# Side-chain changes in a nanobody directed at a BolA/IbaG family protein

A tyrosine projects from a helix of the target, a BolA/IbaG family iron-sulfur metabolism protein, with an arginine and a lysine close by. The site extends from this helix to an acidic stretch, a loop and a short strand. All structures and binding effects described here are computed, not measured.

Target sequence: MTPVEITALIRRALPDAHVEAFDRTGTHDHYNLKIISKGFAGLAPLDRHRLVYKALGEALDDGRLHAVELITQTPDVM

Starting nanobody sequence: QVQLVESGGGLVQTGDSLRLSCAASGRTSDLRAMGWFRQAPGKERELVAAIRLKNGRIYYADFAKGRFTISRDNAKNMLYLRMSSLKPEDTAVYYCAAADYSINPEYSELYDYWGQGTQVTVSS

In silico complex, binder last:
């Protein structure tokens, strides 16, 4: 699964999301993801991660993604 | 809502085998991940083994590889942990956990449903 495809899934839940994807293993299924969105404002860190995991749910279930590590941030300017 | 009840813990000796069981009830059809975690006194809760229910992918902690086996009976909504070659270092409370959305099954903080735990004590 490519970073463009990952970004598209995340943007279904977080339309303004900026996604930086690092392929940990070179296998296109293990990523470190940094996600910046106004939609994280007011959410505790665990709830931000849950929102992202739900957005990626089908890809995690069907094996297009094996594992993701998340960093979630609000933009510097809201 | 999902309820989890562990059983099968107890006092055993170094080298023994033990099977833990976890009975799941309630809205179990929505479950996407299940796992076993353990916590020894003064330590943080840690992964033992977990399974992604939709594709059957299994995750083991390094200490569990070759000694422990996770399995599931889908028809009975049971999760099992067979532990062999037990060591005093395996002494802990063992917890069953479940999530009703897709997660990294290795991370305890992502699970919403937890059992009460069952004590395993391994004497030398």
């Amino acid at each position: 699964m490519t970073p463009v495809e990952i970004t598209a899934l995340i943007r279904r839940a977080l339309p303004d999301a900026h996604v930086e994807a690092f392929d940990r293993t070179g296998t296109h299924d293990h990523y470190n993801l940094k996600i910046i969105s106004k939609g994280f404002a007011g959410l505790a860190p665990l709830d931000r991660h849950r929102l992202v995991y739900k957005a990626l749910g089908e890809a995690l279930d069907d094996g297009r993604l094996h594992a993701v590590e998340l960093i979630t941030q609000t933009p510097d300017v809201m | 809502q999902v309820q989890l009840v562990e059983s099968g813990g107890g006092l055993v000796q170094t080298g023994d085998s033990l099977r833990l069981s976890c009975a799941a009830s309630g809205r179990t059809s929505d479950l996407r991940a299940m796992g076993w975690f353990r916590q020894a006194p003064g330590k943080e809760r840690e992964l033992v083994a977990a399974i992604r229910l939709k594709n059957g992918r299994i995750y083991y902690a390094d200490f569990a590889k070759g000694r422990f086996t996770i399995s599931r009976d889908n028809a009975k909504n049971m999760l099992y942990l067979r532990m062999s070659s037990l060591k005093p270092e395996d002494t802990a409370v063992y917890y069953c956990a479940a999530a009703d959305y897709s997660i990294n099954p290795e991370y305890s903080e992502l699970y919403d449903y937890w059992g009460q735990g069952t004590q395993v004590t391994v004497s030398s």

Residues are numbered sequentially along each chain, not by an antibody scheme. Every change is made in the binder, starting from the best design so far, against which the variant is then compared.

## 1. Ile103 to Asp

Ile103, in CDR3, grazes the target's Tyr53. With Asp there, predicted binding gets worse, and the starting design stays. The variant cannot be placed reliably on the target, possibly because a carboxylate is costly to bury beside an aromatic ring.

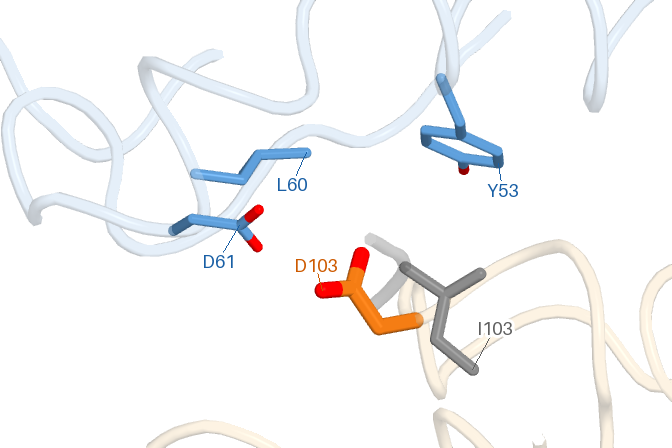
Ile103 to Asp near target Tyr53, Leu60 and Asp61, with the old side chain gray, the new one orange and target residues blue. The close-ups each come from a single predicted structure, whose polar contacts are dashed; some don't hold up in repeat predictions, and the text doesn't count them.

## 2. Tyr59 to His, Tyr107 to Arg

Tyr59 in CDR2 rests against the target's His66, and Tyr107 in CDR3 hydrogen-bonds to its Glu69. The variant gains predicted affinity and becomes the best design so far. His59 makes no lasting contact, but Arg107 hydrogen-bonds to target His49. The binder's Asn104 takes over the bond to Glu69, while its Glu109 and Leu110 reach target Leu46. This broader CDR3 footprint may explain the gain, though neither change is tested alone.

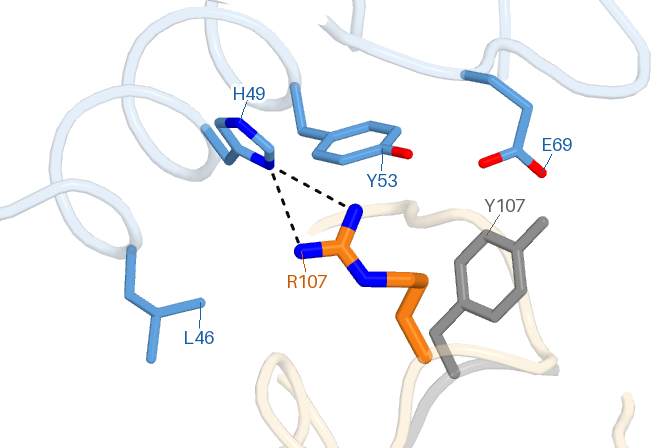
Tyr107 to Arg, with target Leu46, His49, Tyr53 and Glu69.

## 3. Arg57 to Glu, Ser102 to Lys

Arg57 in CDR2 contacts the target's His66; Ser102 in CDR3 touches its Leu60 and hydrogen-bonds to its Asp61. With both changes, the binder ranks far below the best design so far in predicted binding, and they are dropped. No dependable pose emerges. Lysine may be too long for the serine's niche, or Glu57 may be repelled by the acidic stretch.

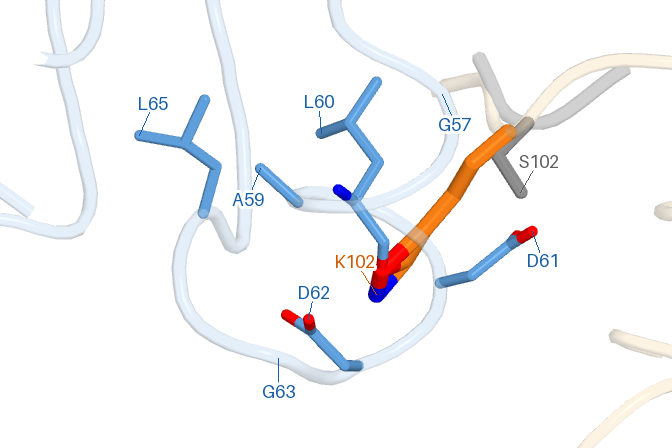
Ser102 to Lys, with target Gly57, Leu60, Asp61 and neighbouring residues.

## 4. Glu109 to Asp

Glu109 in CDR3 lies against the target's Leu46. Given Asp here, the binder is predicted to bind better, and the change is carried forward. Asp109 keeps that contact, while the binder's Asn104 gains hydrogen bonds to target Tyr53 and the Val68 backbone. The shorter side chain may let the loop settle more closely without altering its charge.

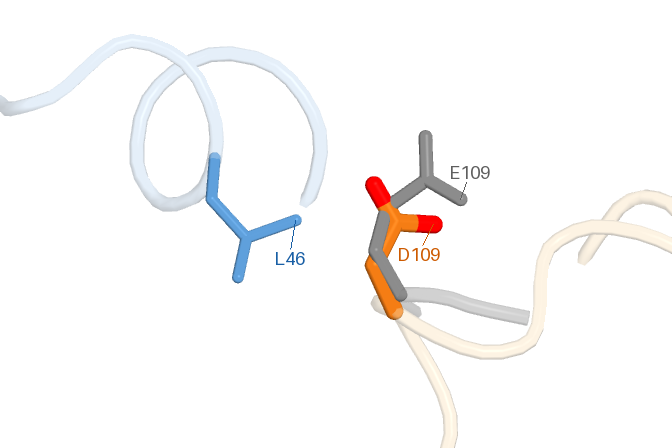
Glu109 to Asp, beside target Leu46.

## 5. Arg57 to Ser, His59 to Tyr, Ile103 to Gly

Arg57 leans on the target's His66, His59 has no stable partner, and Ile103 now packs against target Tyr53. Modelled engagement intensifies, and all three changes are kept. The restored Tyr59 packs against His66 and hydrogen-bonds to its backbone, while Ser57 and Gly103 only brush the target. The binder's Tyr101 loses its hydrogen bond to target Arg50, and Asn104 loses those just gained. Tyr59 plausibly offsets this, but its share is not isolated.

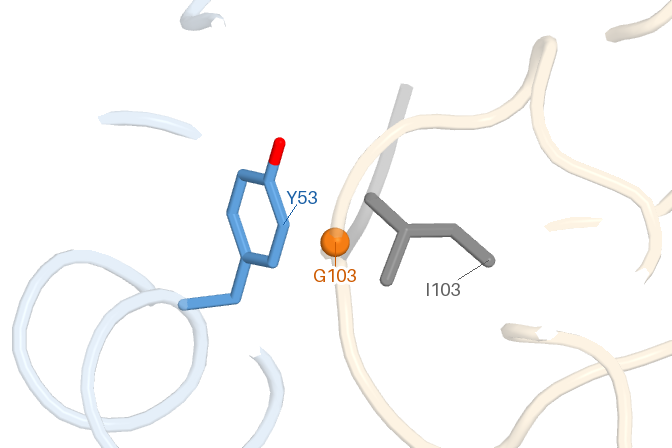
Ile103 to Gly, beside target Tyr53.

## 6. Tyr59 to Ser, Tyr101 to Lys

Tyr59 holds the target's His66, and Tyr101 in CDR3 lies across its Tyr53 and Lys54. When both are replaced, predicted binding gets much worse, so the tyrosines stay. The complex cannot be modelled with confidence. Both aromatic surfaces are gone, and Lys101 would bring positive charge to an already basic helix.

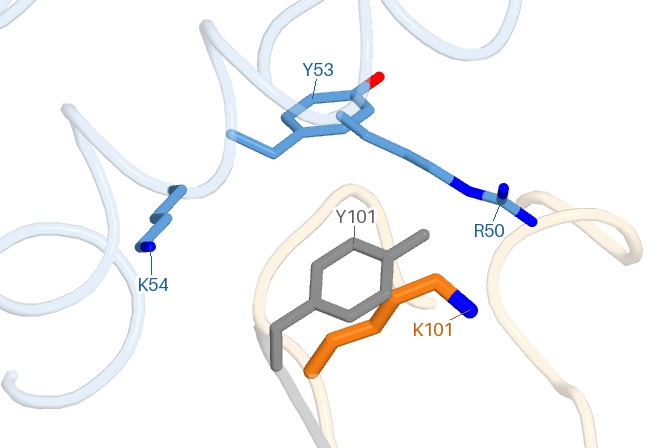
Tyr101 to Lys, with target Arg50, Tyr53 and Lys54.

## 7. Arg32 to Trp, Ser102 to His

Arg32 in CDR1 forms a salt bridge with the target's Asp61, to which Ser102 also hydrogen-bonds. This variant loses much of its predicted affinity and is set aside. Both new residues hydrogen-bond to Asp61, and His102 also reaches target Tyr53 and Gly57. The added contacts apparently cannot make up for the lost charge pair, or the bulkier rings fit poorly.

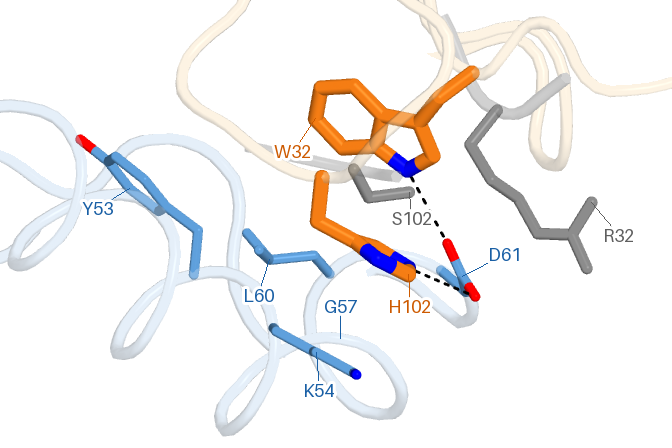
Ser102 to His and Arg32 to Trp, with target Tyr53, Lys54, Gly57, Leu60 and Asp61.

## 8. Lys54 to Gly, Leu110 to Phe

The binder's Lys54, in CDR2, rests on target Asp61, and its Leu110, in CDR3, touches target Leu46 and Tyr53. The variant is predicted to rank well below the best design so far and is not kept. Gly54 scarcely reaches Asp61, Phe110 finds no steady partner, and Arg107 loses its bond to target His49. Either the missing positive charge or the ill-fitting ring could be responsible.

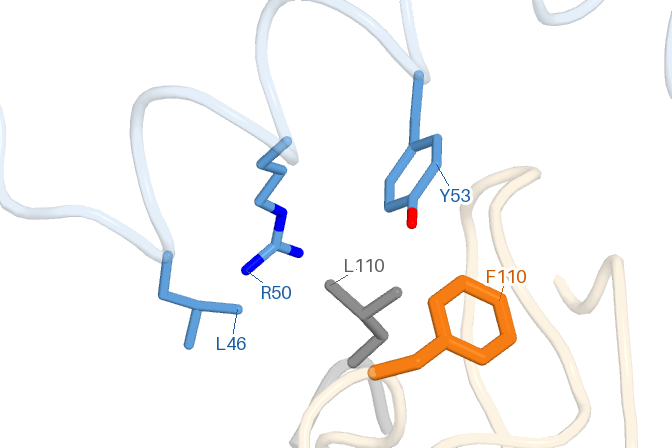
Leu110 to Phe, with target Leu46, Arg50 and Tyr53.

## 9. Leu110 to Val

Leu110, spanning the target's Leu46 and Tyr53, is changed alone. Given Val, the binder is expected to bind far worse, so leucine stays. Val110 only skims target Arg50 and Tyr53, and Arg107 again releases His49. Leucine's particular reach and shape seem to matter, since being hydrophobic is not enough.

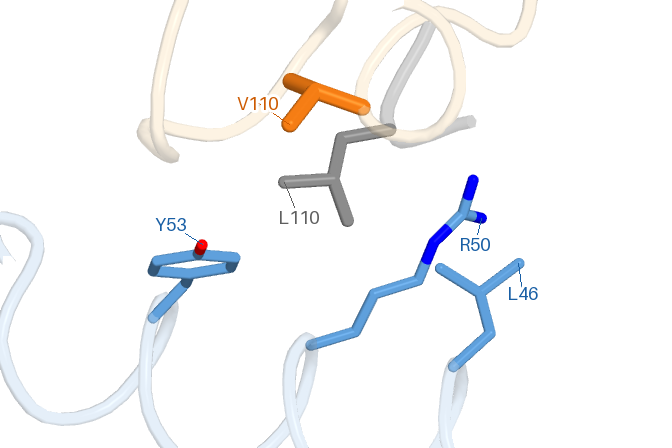
Leu110 to Val, with target Leu46, Arg50 and Tyr53.

## 10. Asn55 to Gly, Asp109 to Glu, Leu110 to Trp

Asn55 in CDR2 hydrogen-bonds to the backbone of target Leu60 and Asp61. Asp109 touches target Leu46 and bonds to Arg50 through backbone, and Leu110 meets Leu46 and Tyr53. Predicted engagement wanes sharply, and the changes are discarded. Trp110 spreads over target Leu46, His49, Arg50 and Tyr53, but Gly55 keeps only a backbone bond to Asp61, and the binder's Arg52 loses its bond to target His66. The large ring may disturb the fit, though reversing the favorable change at 109 could also contribute.

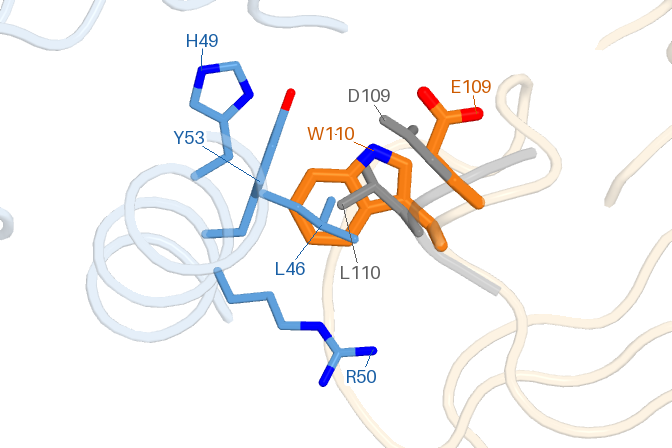
Leu110 to Trp and Asp109 to Glu, with target Leu46, His49, Arg50 and Tyr53.

## 11. Arg52 to Phe, Leu110 to Ile

Arg52 in CDR2 lies on the target's Leu60 and hydrogen-bonds to its His66 backbone; Leu110 contacts Leu46 and Tyr53. With this pair of changes, predicted binding gets far worse, and neither is retained. The binder's position becomes uncertain. Phenylalanine cannot donate arginine's hydrogen bond, and isoleucine branches close to the backbone, as valine does.

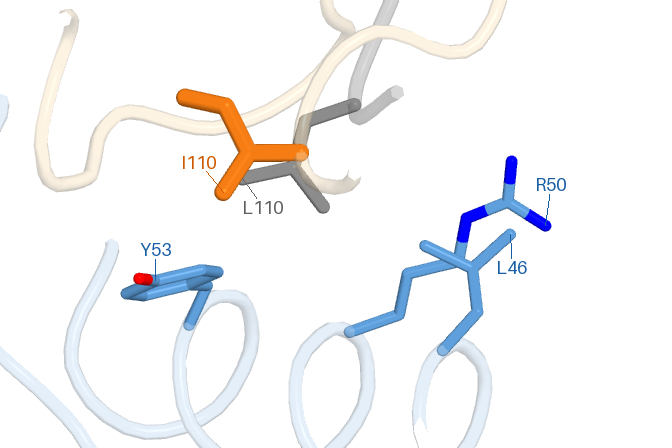
Leu110 to Ile, with target Leu46, Arg50 and Tyr53.

## 12. Asn55 to Asp

Asn55 sits against the target's Asp61, bonding to its backbone and that of Leu60. The Asp variant loses a great deal of predicted affinity, so asparagine remains. No reliable pose is found. Although similar in size, aspartate lacks the amide hydrogen-bond donor and probably repels target Asp61 and Asp62.

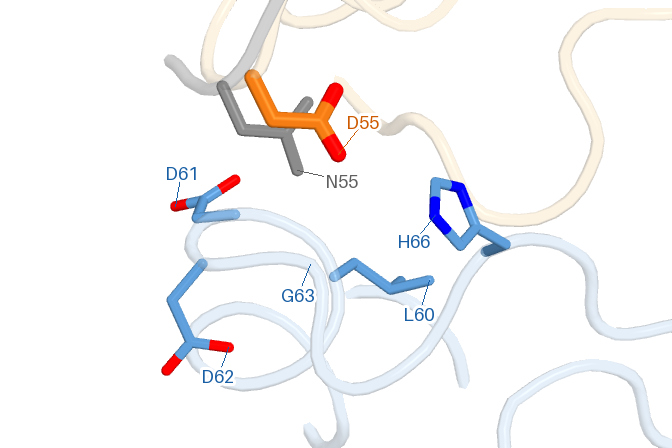
Asn55 to Asp, with target Leu60, Asp61, Asp62, Gly63 and His66.

## 13. Tyr59 to Ile

Tyr59 meets both the side of the target's His66 and its backbone. With Ile, the binder ranks lower in computed binding than the best design so far, which stands. Ile59 has no persistent contact, and Leu110 slips off target Leu46. Tyrosine's combination of ring and hydroxyl appears to suit His66 better.

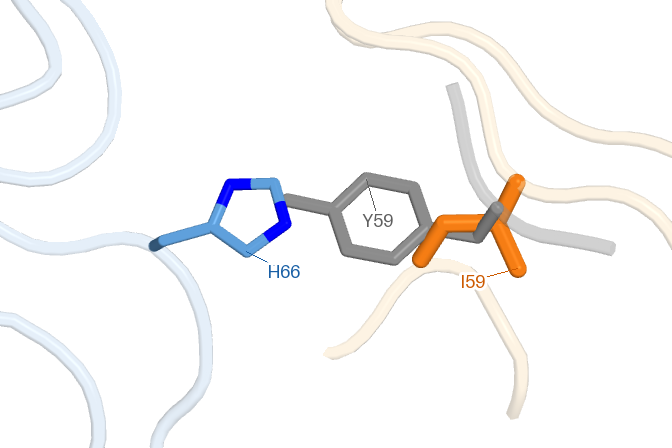
Tyr59 to Ile, beside target His66.

## 14. Arg32 to Asn, Ser57 to Leu

Arg32 pairs with the target's Asp61, while Ser57 just grazes its His66. Given these changes, the binder is predicted to bind much worse, and they are dropped. Leu57 packs against His66, but Arg52 loses its bond there, and Asn32 hardly reaches Asp61. Loss of the salt bridge is a plausible cause, although crowding by Leu57 is not excluded.

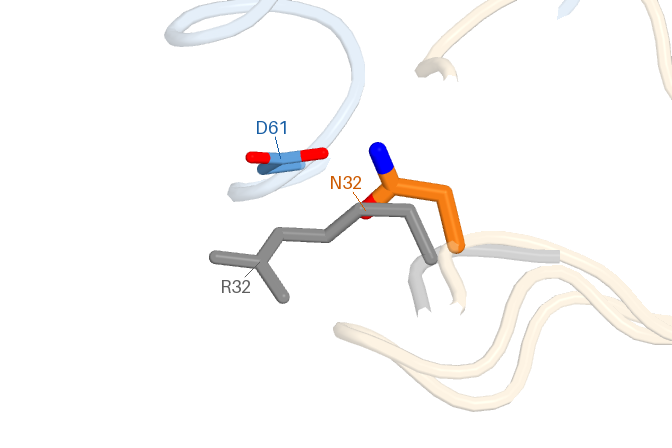
Arg32 to Asn, beside target Asp61.

## 15. Lys54 to Asn, Ser102 to Gly, Gly103 to Val

The binder's Lys54 and Ser102 both contact target Asp61, and Gly103 lightly touches target Tyr53 and Leu60. Computed engagement wanes steeply, so the variant is set aside. It has no well-defined placement. Removing both a positive charge and a hydroxyl from around Asp61 may be the reason, and Val103 could also restrict the loop.

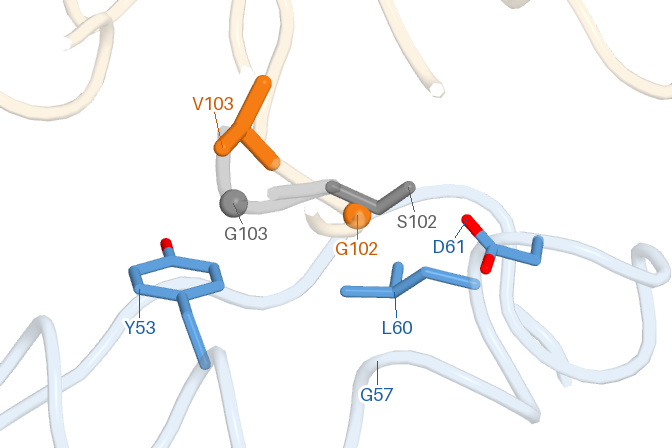
Ser102 to Gly and Gly103 to Val, with target Tyr53, Gly57, Leu60 and Asp61.

## 16. Ala33 to Val, Glu106 to Tyr

Neither Ala33 in CDR1 nor Glu106 in CDR3 keeps contact with the target. With both changed, predicted binding gets better, and this becomes the best design so far. The new residues also make no steady contact. Tyr101 regains its hydrogen bond to target Arg50, while Leu110 leaves Leu46. The contacts do not explain the gain; an effect on loop shape is possible.

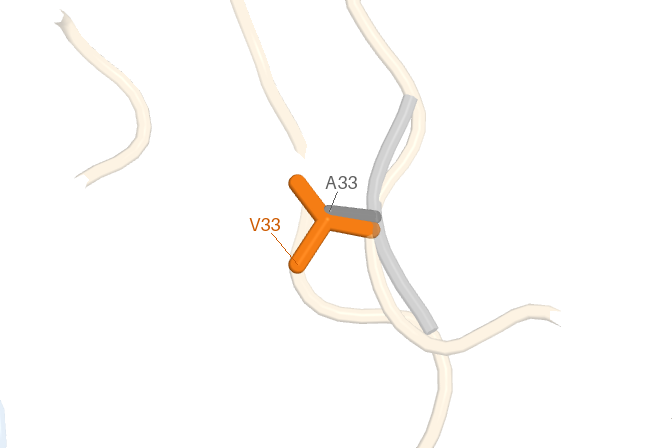
Ala33 to Val, with no target residue near enough to be drawn.

## 17. Tyr101 to Arg, Gly103 to Arg, Asp112 to Thr

Tyr101 covers the target's Arg50, Tyr53 and Lys54, Gly103 skims Tyr53, and Asp112 in CDR3 forms a salt bridge with Arg50. The variant suffers a large loss of predicted affinity and is not kept. Its pose is unresolved. Adding arginines while removing an acid probably sets the loop against the helix's positive charge.

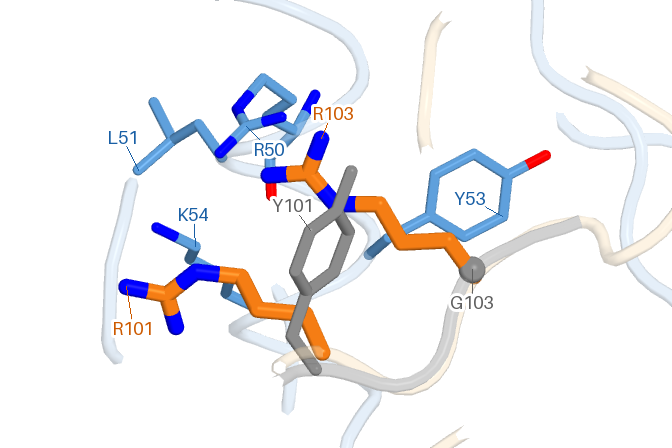
Tyr101 to Arg and Gly103 to Arg, laid onto the earlier design's pose, with target Arg50, Leu51, Tyr53 and Lys54.

## 18. Tyr101 to Trp, Leu110 to Tyr, Asp112 to Ser

Tyr101 and Asp112 both bond to the target's Arg50, and Leu110 rests on its Tyr53. The variant is predicted to rank below the best design so far, which is retained. Trp101 and Tyr110 pack broadly along the helix, and Tyr110 hydrogen-bonds to target His49 in place of Arg107. Both bonds to Arg50 vanish, however, suggesting that extra aromatic surface does not replace them.

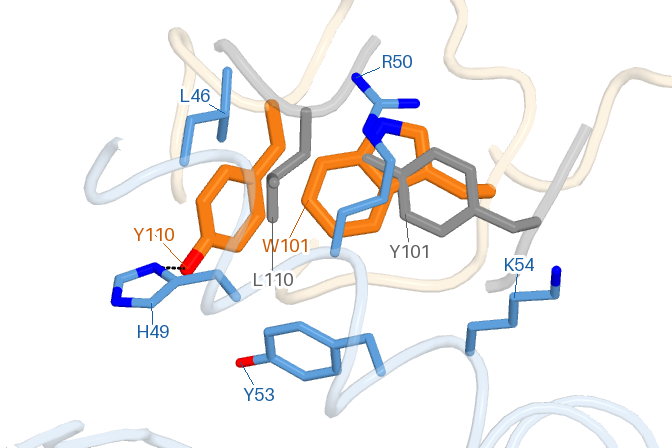
Tyr101 to Trp and Leu110 to Tyr, with target Leu46, His49, Arg50, Tyr53 and Lys54.

## 19. Arg32 to Gln, Tyr101 to Ala

Arg32 pairs with the target's Asp61, and Tyr101 lies along its Arg50, Tyr53 and Lys54. Given both changes, the binder is predicted to bind worse, so they are discarded. Gln32 makes only glancing contact with Asp61, and Ala101 has no lasting contact. Both losses plausibly contribute.

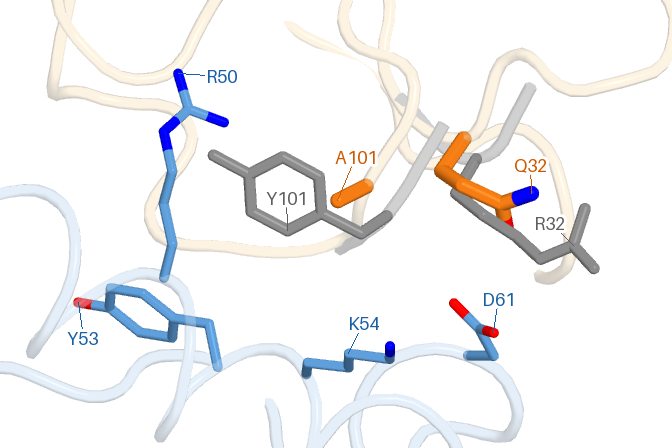
Tyr101 to Ala and Arg32 to Gln, with target Arg50, Tyr53, Lys54 and Asp61.

## The final design and what the target favors

Variant 16 is the best overall, with a confidently modelled interface and far better predicted binding than the start. It carries Ala33 to Val, Arg57 to Ser, Ile103 to Gly, Glu106 to Tyr, Tyr107 to Arg and Glu109 to Asp.

Final sequence: QVQLVESGGGLVQTGDSLRLSCAASGRTSDLRVMGWFRQAPGKERELVAAIRLKNGSIYYADFAKGRFTISRDNAKNMLYLRMSSLKPEDTAVYYCAAADYSGNPYRSDLYDYWGQGTQVTVSS

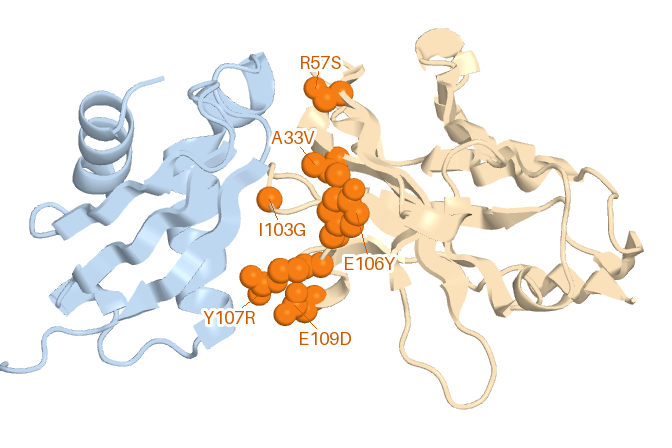
The final complex, with the target pale blue, the binder pale orange and side chains that differ from the start as orange spheres.

Around the target's Leu60 and Asp61, the predictions favor positive charges and hydrogen-bond donors: the binder's Arg32, Arg52, Lys54, Asn55 and a compact Ser102. Target His66 is best met by Tyr59, and target Glu69 by Asn104. Along the helix, they favor Tyr101 across Arg50, Tyr53 and Lys54, with Asp112 pairing with Arg50, Arg107 reaching His49, Leu110 on Tyr53 and a short Asp109 beside Leu46.

Single changes support Asn55, Tyr59, Asp109 and Leu110 most directly; the other preferences rest on contacts and combined changes. The predictions argue against acids at binder positions 55 and 103, positive charge at 101, replacing Leu110, and trading salt bridges for bulkier packing.